The target is the anti-sigma factor NepR domain-containing protein from Deinococcus.

Target sequence: MFWRARRTPAPPAGDADLSAAPREAPSALEQQVLARLGGDGARLERLLDLVRQQHPDLPREGLLAQLQAQMNENAG

Starting binder, a 72-residue minibinder: PSALERVRRMSPREITRTLRRKIRSGLTGVVAYIVRNSGRREVVTALRRLVRTMRMSRKKRRFLLNTLRSVA

Structure prediction before any mutation:
């Protein structure tokens, strides 16, 4: 008689946490800017790339801050 | 080196000059990022003084005042 040692290691191969794939959740600033773009993530990435060309020394949060300021100047 | 690393090494006079230049060049978002993330009170103090003394549009002043409020 053999106890069914369910040898499935709890982690099957490729057991990635599908709900937490990115290392960093979007910041509040990123959420605010995305909302002003109607949730258009592709447009957000294109606009951030343009700001990055002018400010390669800034991380994403800095690029978002500058994009937000530019959008505020152009609001109208 | 990153914008924050450069600012962290600046004297208070250099901070004021740098922030003023960036504000005049339309880089108010870069200024806001620096102020929120440098970790130096001298940077916040410099921005507060510049917002009080510089000529700027109402929209730009309001944006920078909101930045100052966020770090108070």
């Amino acid at each position: 008689m053999f106890w069914r040692a369910r040898r499935t290691p709890a982690p099957p191969a490729g057991d990635a946490d599908l709900s937490a794939a990115p290392r960093e959740a979007p910041s509040a600033l990123e959420q605010q800017v995305l909302a002003r773009l109607g949730g258009d993530g592709a447009r957000l990435e294109r606009l951030l790339d343009l700001v990055r060309q002018q400010h390669p020394d800034l991380p994403r949060e800095g690029l978002l801050a500058q994009l937000q300021a530019q959008m505020n100047e152009n609001a109208g | 080196p990153s914008a924050l690393e450069r600012v962290r090494r600046m004297s208070p006079r250099e901070i004021t000059r740098t922030l003023r230049r960036k504000i005049r060049s339309g880089l108010t978002g870069v200024v806001a990022y620096i102020v929120r993330n440098s970790g130096r009170r001298e940077v916040v103090t410099a921005l507060r003084r510049l917002v009080r003394t510089m000529r700027m549009s109402r929209k730009k002043r309001r944006f920078l005042l909101n930045t100052l409020r966020s770090v108070a």

All structures and binding effects described here are computed predictions; none has been measured.

### Mutant 1: S2N+K60Y

Set against the starting design, which is the best design so far, the S2N+K60Y mutant has greatly reduced predicted binding and is not kept. Binder Ser2 lies in a loop, with slight contact to the target's Asp57. Binder Lys60 is on helix 5, lightly touching the target's Glu73. With Asn2 and Tyr60, the model no longer settles on a reliable binding position. One plausible factor is that tyrosine removes a positive charge next to an acidic residue, but the two substitutions are not separated.

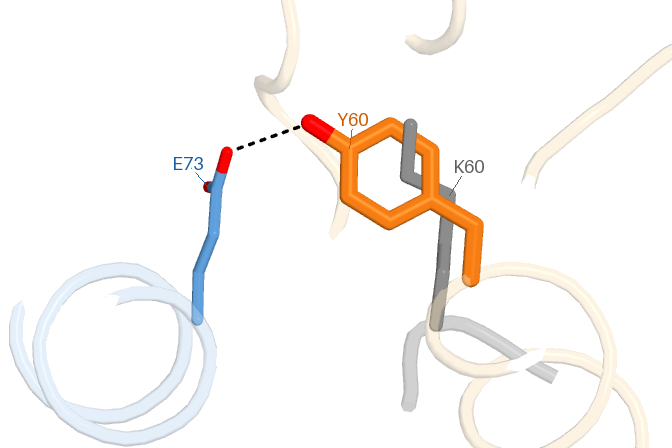
K60Y, with the old lysine in gray, the new tyrosine in orange and the target's Glu73 in blue. These views use one predicted model apiece and draw its polar contacts as dashes; the discussion ignores those that don't recur across predictions.

### Mutant 2: L27D+V30L

The L27D+V30L mutant is predicted to destabilize the complex strongly, so the starting design remains the best. Both residues are on binder helix 3. Leu27 packs against the target's His55, while Val30 packs on the target's Gln66 and also hydrogen-bonds to it through its own backbone. No dependable pose survives the change. Asp27 puts a charge where a greasy side chain sat, and Leu30 is bulkier than valine; either could be responsible.

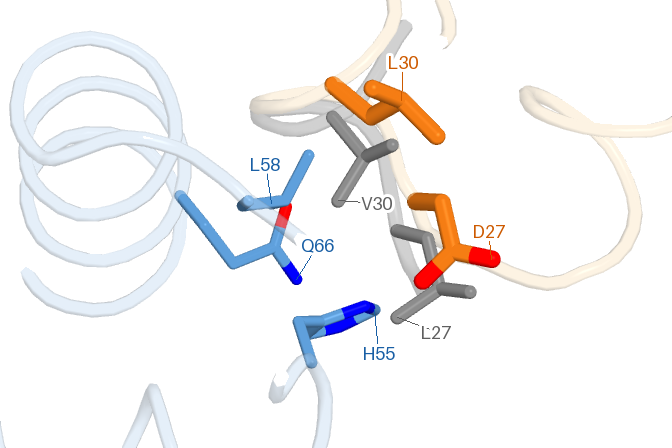
L27D and V30L near the target's His55, Leu58 and Gln66.

### Mutant 3: T28K+V30A

With T28K+V30A, the modelled interface deteriorates badly, and the starting design is retained. Binder Thr28, on helix 3, only grazes the target's Gln66 and Ala69. Its neighbor Val30 has the packing and backbone hydrogen bond to Gln66 described above. The mutant has no trustworthy placement on the target. Alanine offers less surface for packing than valine, which may contribute, though the new charge of Lys28 cannot be excluded.

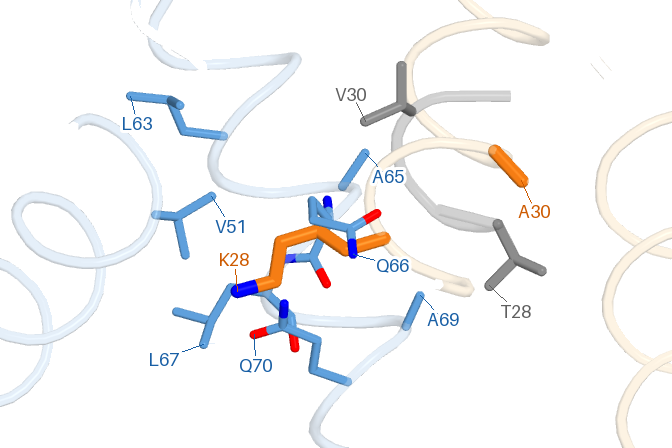
T28K and V30A laid onto the earlier design's pose, with target residues including Gln66 and Ala69.

### Mutant 4: L27A+K59R

Predicted affinity is higher for the L27A+K59R mutant, which becomes the best design so far. Ala27 gives up leucine's packing on the target's His55, keeping only light contact with His55 and Gln66. Binder Val30 now packs on His55 instead, perhaps because the smaller Ala27 leaves it room. On helix 5, the side chain of Lys59 hydrogen-bonds to the backbone of the target's Ala75. Arg59 keeps that bond and adds packing on the target's Asn72 and Glu73. The gain belongs to the pair, since neither substitution is tested alone.

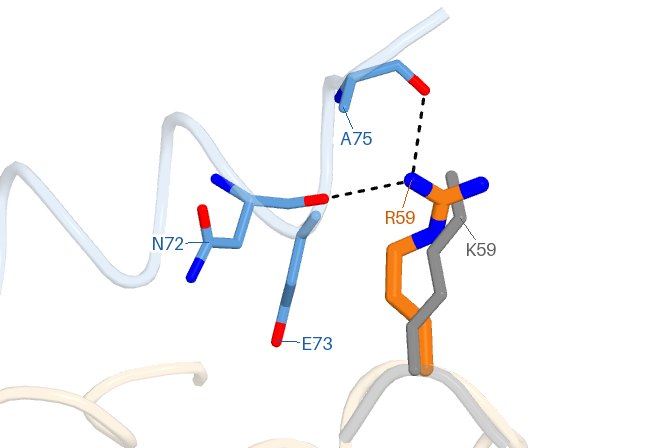
K59R beside the target's Asn72, Glu73 and Ala75.

### Mutant 5: A3S+F63K

Predicted binding is sharply reduced by A3S+F63K, and the best design so far is unchanged. Binder Ala3, on helix 1, makes marginal contact with the target's Asp57 and Leu58. Binder Phe63, on helix 5, packs on the target's Ala69. The modelled complex loses its well-defined pose. Replacing an aromatic ring with a charged lysine probably suits the small, nonpolar Ala69 poorly, although A3S is changed at the same time.

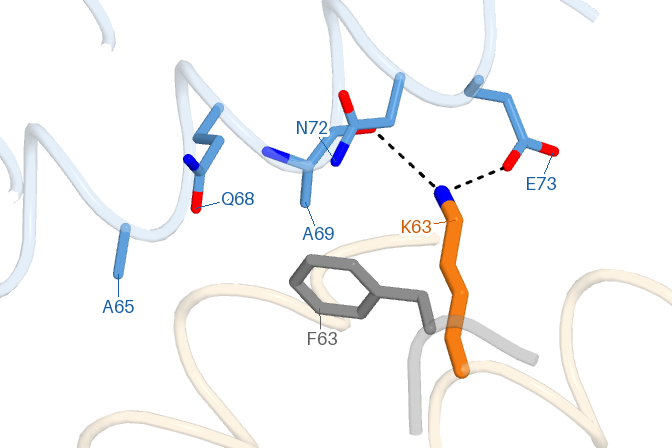
F63K near target residues including Gln68, Ala69 and Glu73.

### Mutant 6: Y33V+K60N

The Y33V+K60N mutant is predicted to destabilize the complex severely and is set aside. On binder helix 3, Tyr33 packs across four target residues: Leu58, Pro59, Glu61 and Gly62. Lys60 has only its slight contact with the target's Glu73. Neither contact can be read from the mutant, which lacks a reliable pose. Valine is much smaller than tyrosine and has no ring, so it probably cannot cover the same surface, but K60N may also play a part.

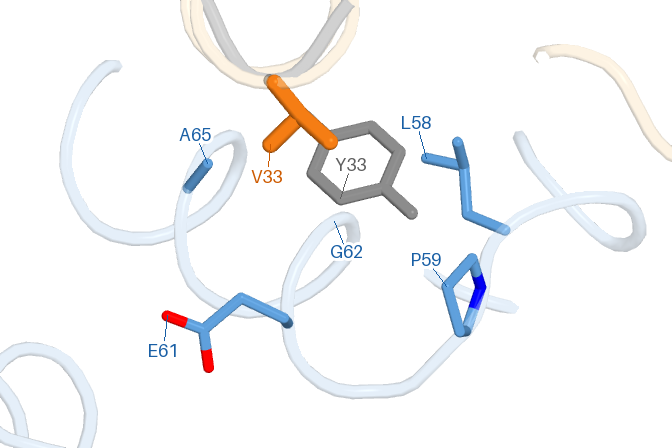
Y33V laid onto the earlier design's pose, near the target's Leu58, Pro59, Glu61 and Gly62.

### Mutant 7: R6K+Y33I

For R6K+Y33I, predicted affinity falls steeply, and the best design so far stays in place. Binder Arg6, on helix 1, packs on the target's Asp57 and forms a salt bridge with it; Tyr33 has the broad packing just described. The model finds no stable arrangement for the mutant. Lys6 retains the positive charge, whereas Ile33 loses the aromatic ring, so the second substitution looks the more disruptive. That remains an inference from a paired change.

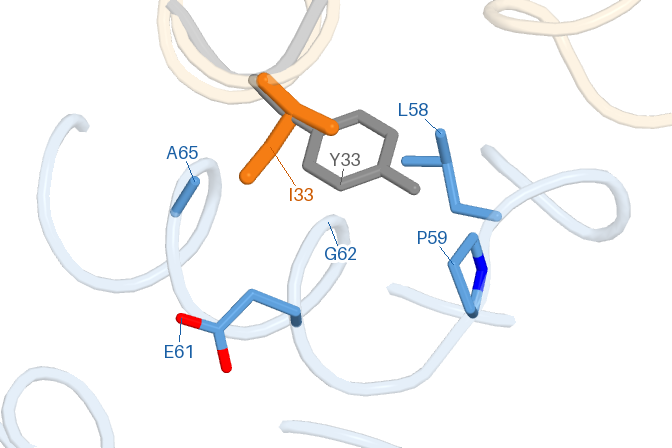
Y33I laid onto the earlier design's pose, near the target's Leu58, Pro59, Glu61 and Gly62.

### Mutant 8: A3E+A27Y

The modelled interface deteriorates with A3E+A27Y, though less drastically than in the previous mutant, and the pair is not carried forward. Glu3 has no lasting contact with the target, and binder Arg6 loses its salt bridge with the target's Asp57. Elsewhere there are gains: Tyr27 packs on the target's His55, Phe63 reaches the target's Gln68, and the backbone of Lys60 hydrogen-bonds to the target's Glu73. These do not offset the decline. A negative charge at position 3, near the acidic Asp57, is a likely liability.

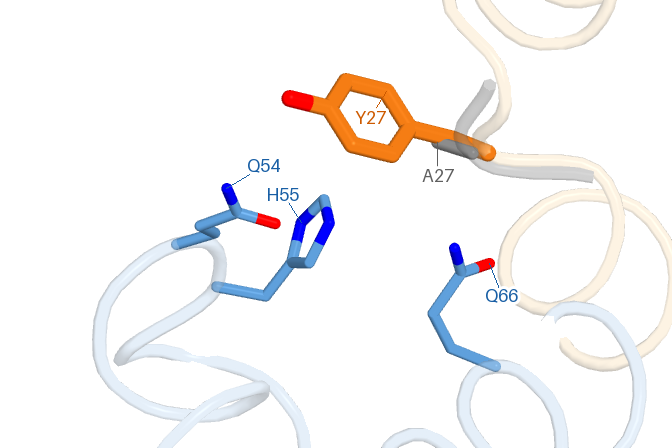
A27Y near the target's Gln54, His55 and Gln66.

### Mutant 9: A3S+R59S

The A3S+R59S mutant is predicted to stabilize the complex, and it is the new best design so far. Ser3 hydrogen-bonds to the target's Asp57. Ser59 gives up arginine's packing on Asn72 and Glu73 and its bond to the backbone of Ala75, but hydrogen-bonds to Glu73. Binder Ser57 also bonds to Glu73, and Phe63 packs on Gln68, while Tyr33 loses its packing on Leu58. Small polar side chains appear compatible with these acidic target residues. A3S also occurs in mutant 5, so its presence here makes F63K the likelier problem there.

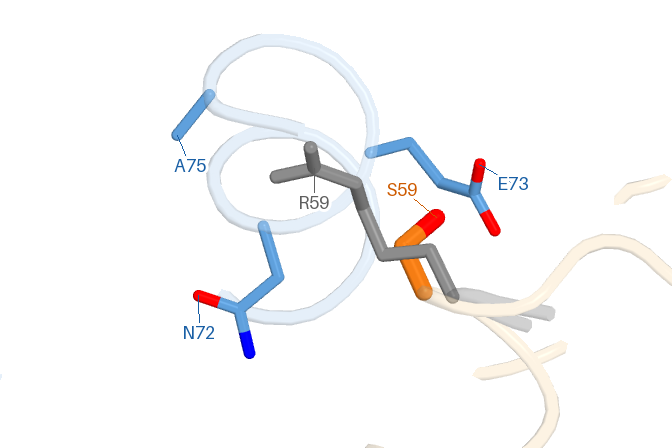
R59S beside the target's Asn72, Glu73 and Ala75.

### Mutant 10: A27S+F63Y

Predicted binding is essentially unchanged by A27S+F63Y, so Ala27 and Phe63 are retained. Ser27 makes the same light contacts with the target's His55 and Gln66 as alanine. Tyr63 keeps the packing on the target's Gln68 and Ala69, and its side chain adds a hydrogen bond to the backbone of Ala65. Meanwhile, binder Thr28 loses its backbone hydrogen bond to Gln66. The gain and the loss may roughly cancel.

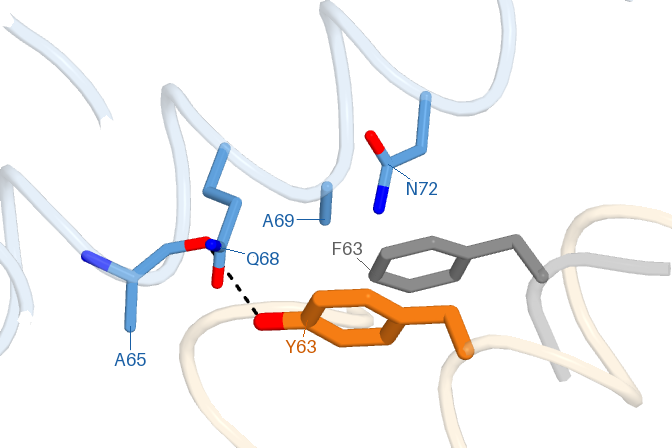
F63Y near the target's Ala65, Gln68, Ala69 and Asn72.

### Mutant 11: A27N+T28H

With A27N+T28H, the modelled interface improves, and both substitutions enter the best design so far. Asn27 hydrogen-bonds to the target's His55 and Gln66 and packs on His55, where alanine had only light contact. His28 packs on the target's Ala69 and Glu73 and hydrogen-bonds to Glu73, replacing threonine's backbone bond to Gln66. Binder Tyr33 regains its packing on Leu58, although Ser57 loses its bond to Glu73. Polar side chains plausibly suit the polar target residues here, but the two contributions are not separated.

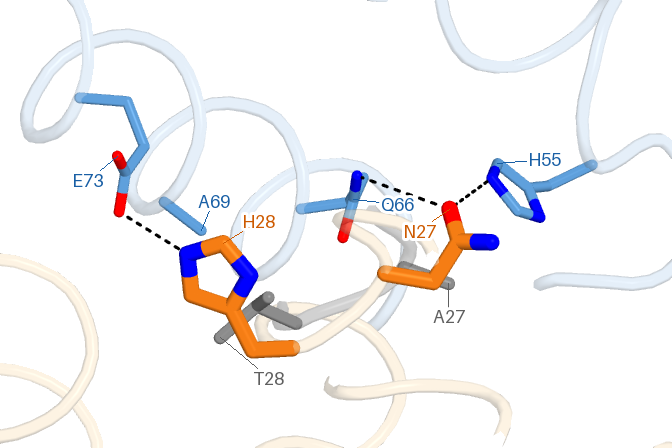
A27N and T28H near the target's His55, Gln66, Ala69 and Glu73.

### Mutant 12: G26N+G29A

Predicted affinity is far lower for G26N+G29A, and the best design so far is kept. Gly26 sits in a loop of the binder and Gly29 on helix 3; the backbone of each hydrogen-bonds to the target's Gln66. Once both glycines are replaced, no credible pose emerges. Even the small side chain of alanine adds bulk that glycine lacks, and asparagine adds more, so crowding is a reasonable suspicion at either position.

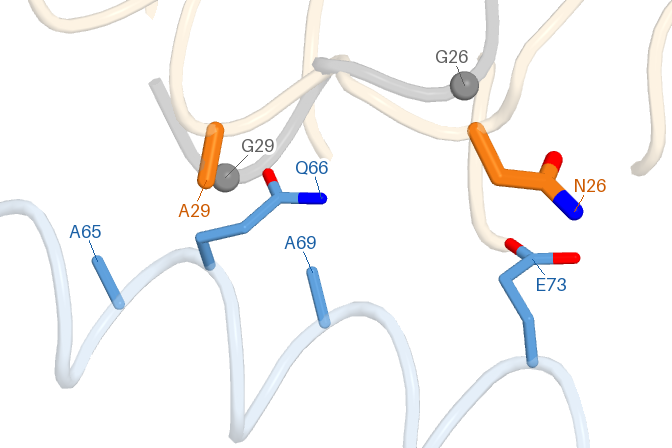
G26N and G29A near the target's Ala65, Gln66, Ala69 and Glu73.

### Mutant 13: N27L+H28T

The N27L+H28T mutant is predicted to destabilize the complex strongly, and neither substitution is adopted. Here the contacts remain readable. Leu27 still packs on the target's His55 but loses the hydrogen bonds to His55 and Gln66, which its nonpolar side chain cannot make. Thr28 only skims Gln66 and Ala69, without histidine's contacts to Glu73. Binder Val30 also loses its packing on His55, and Tyr33 its packing on Leu58.

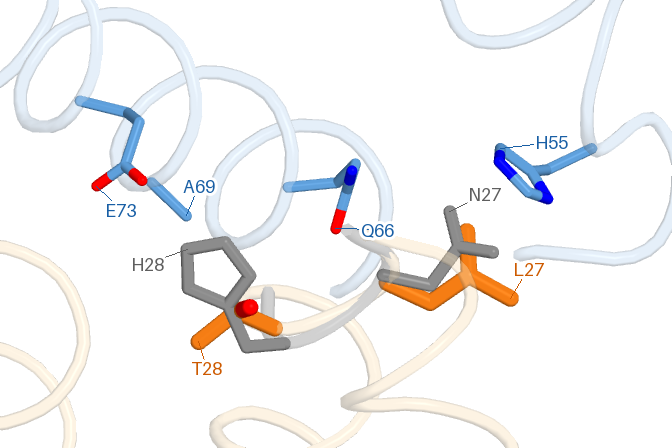
N27L and H28T near the target's His55, Gln66, Ala69 and Glu73.

### Mutant 14: H28K+V30T

For H28K+V30T, the modelled interface worsens dramatically, leaving the best design so far as it was. His28 has its packing on the target's Ala69 and Glu73 and its bond to Glu73. Val30 packs on the target's His55, Leu58 and Gln66, with a backbone hydrogen bond to Gln66. The mutant does not hold a defined position. Threonine is close to valine in size but more polar, which may weaken the packing; the effect of Lys28 is not isolated.

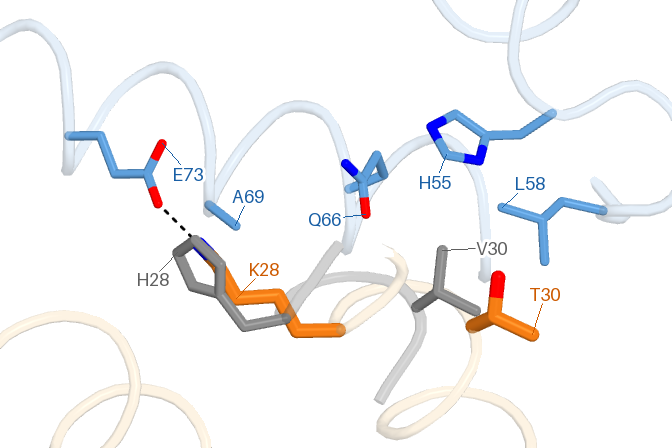
H28K and V30T near the target's His55, Leu58, Gln66, Ala69 and Glu73.

### Mutant 15: Y33A+F63E

Y33A+F63E causes a large drop in predicted binding and is not carried forward. The binder loses Tyr33, which packs on the target's Leu58, Pro59, Glu61 and Gly62, and Phe63, which packs on Gln68 and Ala69. The model gives no dependable complex. Two aromatic rings disappear together, one replaced by a small methyl group and the other by a negative charge, so a major loss of packing is the likely reason.

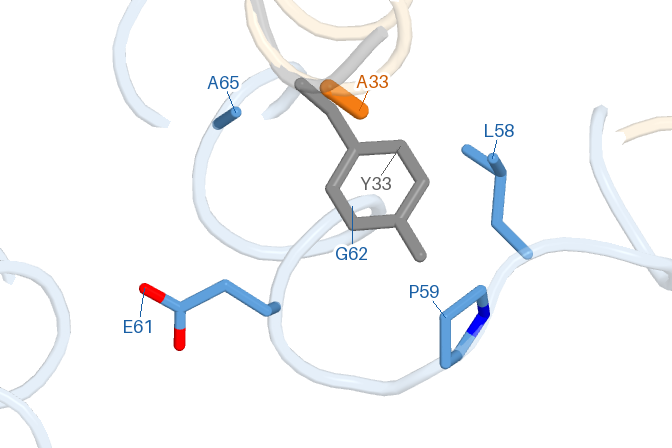
Y33A laid onto the earlier design's pose, near the target's Leu58, Pro59, Glu61 and Gly62.

### Mutant 16: G29R+V30I

The G29R+V30I mutant has much lower predicted affinity, so Gly29 and Val30 stay. Both residues hydrogen-bond to the target's Gln66 through their backbones, and Val30 also packs on His55, Leu58 and Gln66. The mutant's binding position is unresolved. Arginine is far larger than glycine and may not fit so close to the target; isoleucine is only slightly larger than valine, but its share is unknown.

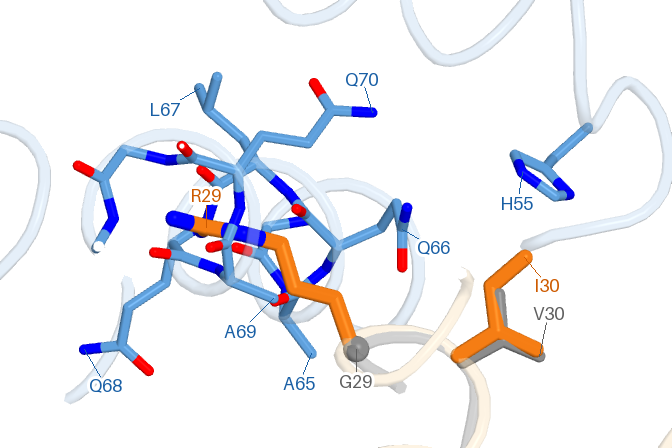
G29R and V30I laid onto the earlier design's pose, with target residues including His55, Gln66 and Ala69.

### Mutant 17: H28Y+Y33I

H28Y+Y33I is predicted to destabilize the complex heavily, and the best design so far does not change. The substitutions remove His28, with its bond to the target's Glu73, and the broad packing of Tyr33. As in mutant 7, which also carries Y33I, the model fails to place the binder reliably. Loss of the tyrosine ring is a shared and plausible cause, though H28Y is not tested separately.

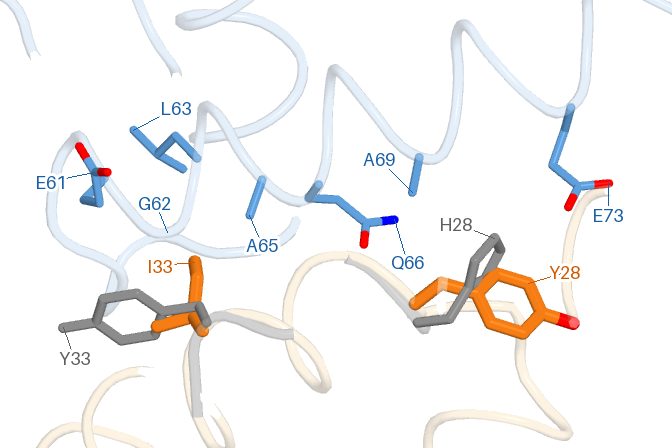
H28Y and Y33I laid onto the earlier design's pose, with target residues including Glu61, Gly62, Ala69 and Glu73.

### Mutant 18: H28G+K60N

Predicted binding is reduced by H28G+K60N, though not as severely as in mutant 17, and the pair is rejected. Gly28 has no side chain to replace histidine's packing on the target's Ala69 and Glu73 or its bond to Glu73. Asn60 loses lysine's backbone hydrogen bond to Glu73, keeping only light contact. New hydrogen bonds from binder Asn37 to Glu61 and from Ser57 to Glu73 do not make up the difference. Fewer contacts around Glu73 probably explain much of the decline.

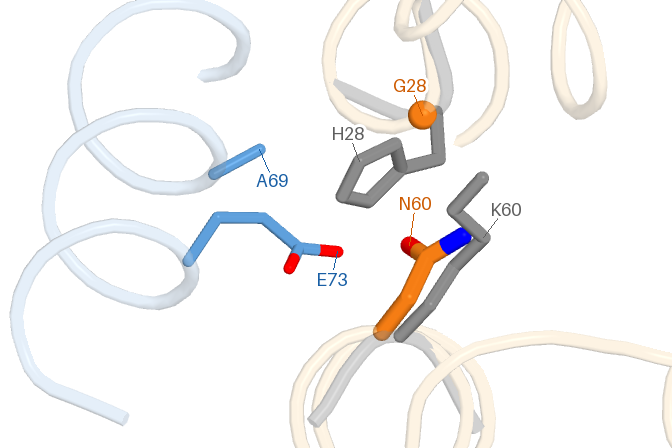
H28G and K60N near the target's Ala69 and Glu73.

### The final design

The overall best is mutant 11. It differs from the starting design by A3S+L27N+T28H+K59S, and its predicted binding is greatly improved over the start.

Final binder sequence: PSSLERVRRMSPREITRTLRRKIRSGNHGVVAYIVRNSGRREVVTALRRLVRTMRMSRSKRRFLLNTLRSVA

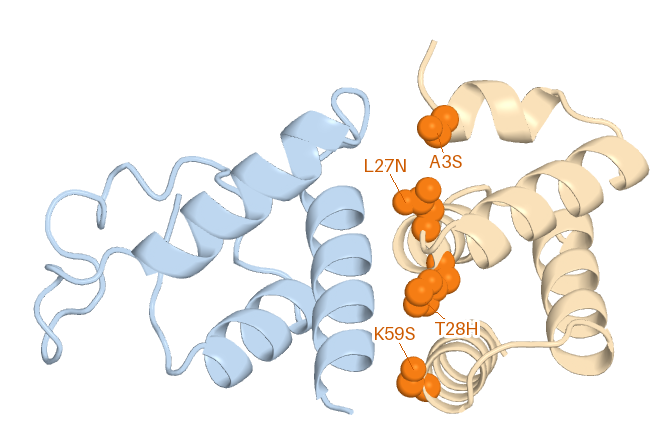
The whole final complex, with the target in pale blue, the binder in pale orange and the side chains that differ from the start as orange spheres.

### What this target wants from a binder

The predictions favor a binder whose helix 3 carries most of the interface. Position 33 calls for a large aromatic side chain over the target's Leu58, Pro59, Glu61 and Gly62: valine, isoleucine and alanine all accompany severe losses, always alongside another substitution. Position 30 favors valine, since leucine, alanine, threonine and isoleucine each appear in strongly weakened pairs. Glycine looks best at 26 and 29, where the backbone meets Gln66, although larger residues there are tested only in combination.

At position 27, asparagine suits His55 and Gln66 in the best design. Alanine and serine are tolerated, while aspartate, tyrosine and leucine occur in weaker mutants. At position 28, histidine is favored for its contacts with Ala69 and Glu73; lysine, tyrosine, threonine and glycine all appear in losing pairs.

On helix 5, position 63 wants an aromatic ring against Gln68 and Ala69. Phenylalanine and tyrosine look similar, whereas lysine and glutamate coincide with large losses. Near Glu73, serine at 59 works well in the final design, and keeping Lys60 is the safer choice. On helix 1, serine at 3 is acceptable and a negative charge near Asp57 is best avoided, but this region is less certain: neither Ser3 nor Arg6 is among the main contacts of the final model.

Overall, the predictions favor preserving the aromatic packing and the close glycine contacts, then adding modest polar side chains around His55, Gln66 and Glu73. Because every mutant changes two positions, the weight of any single substitution remains an inference.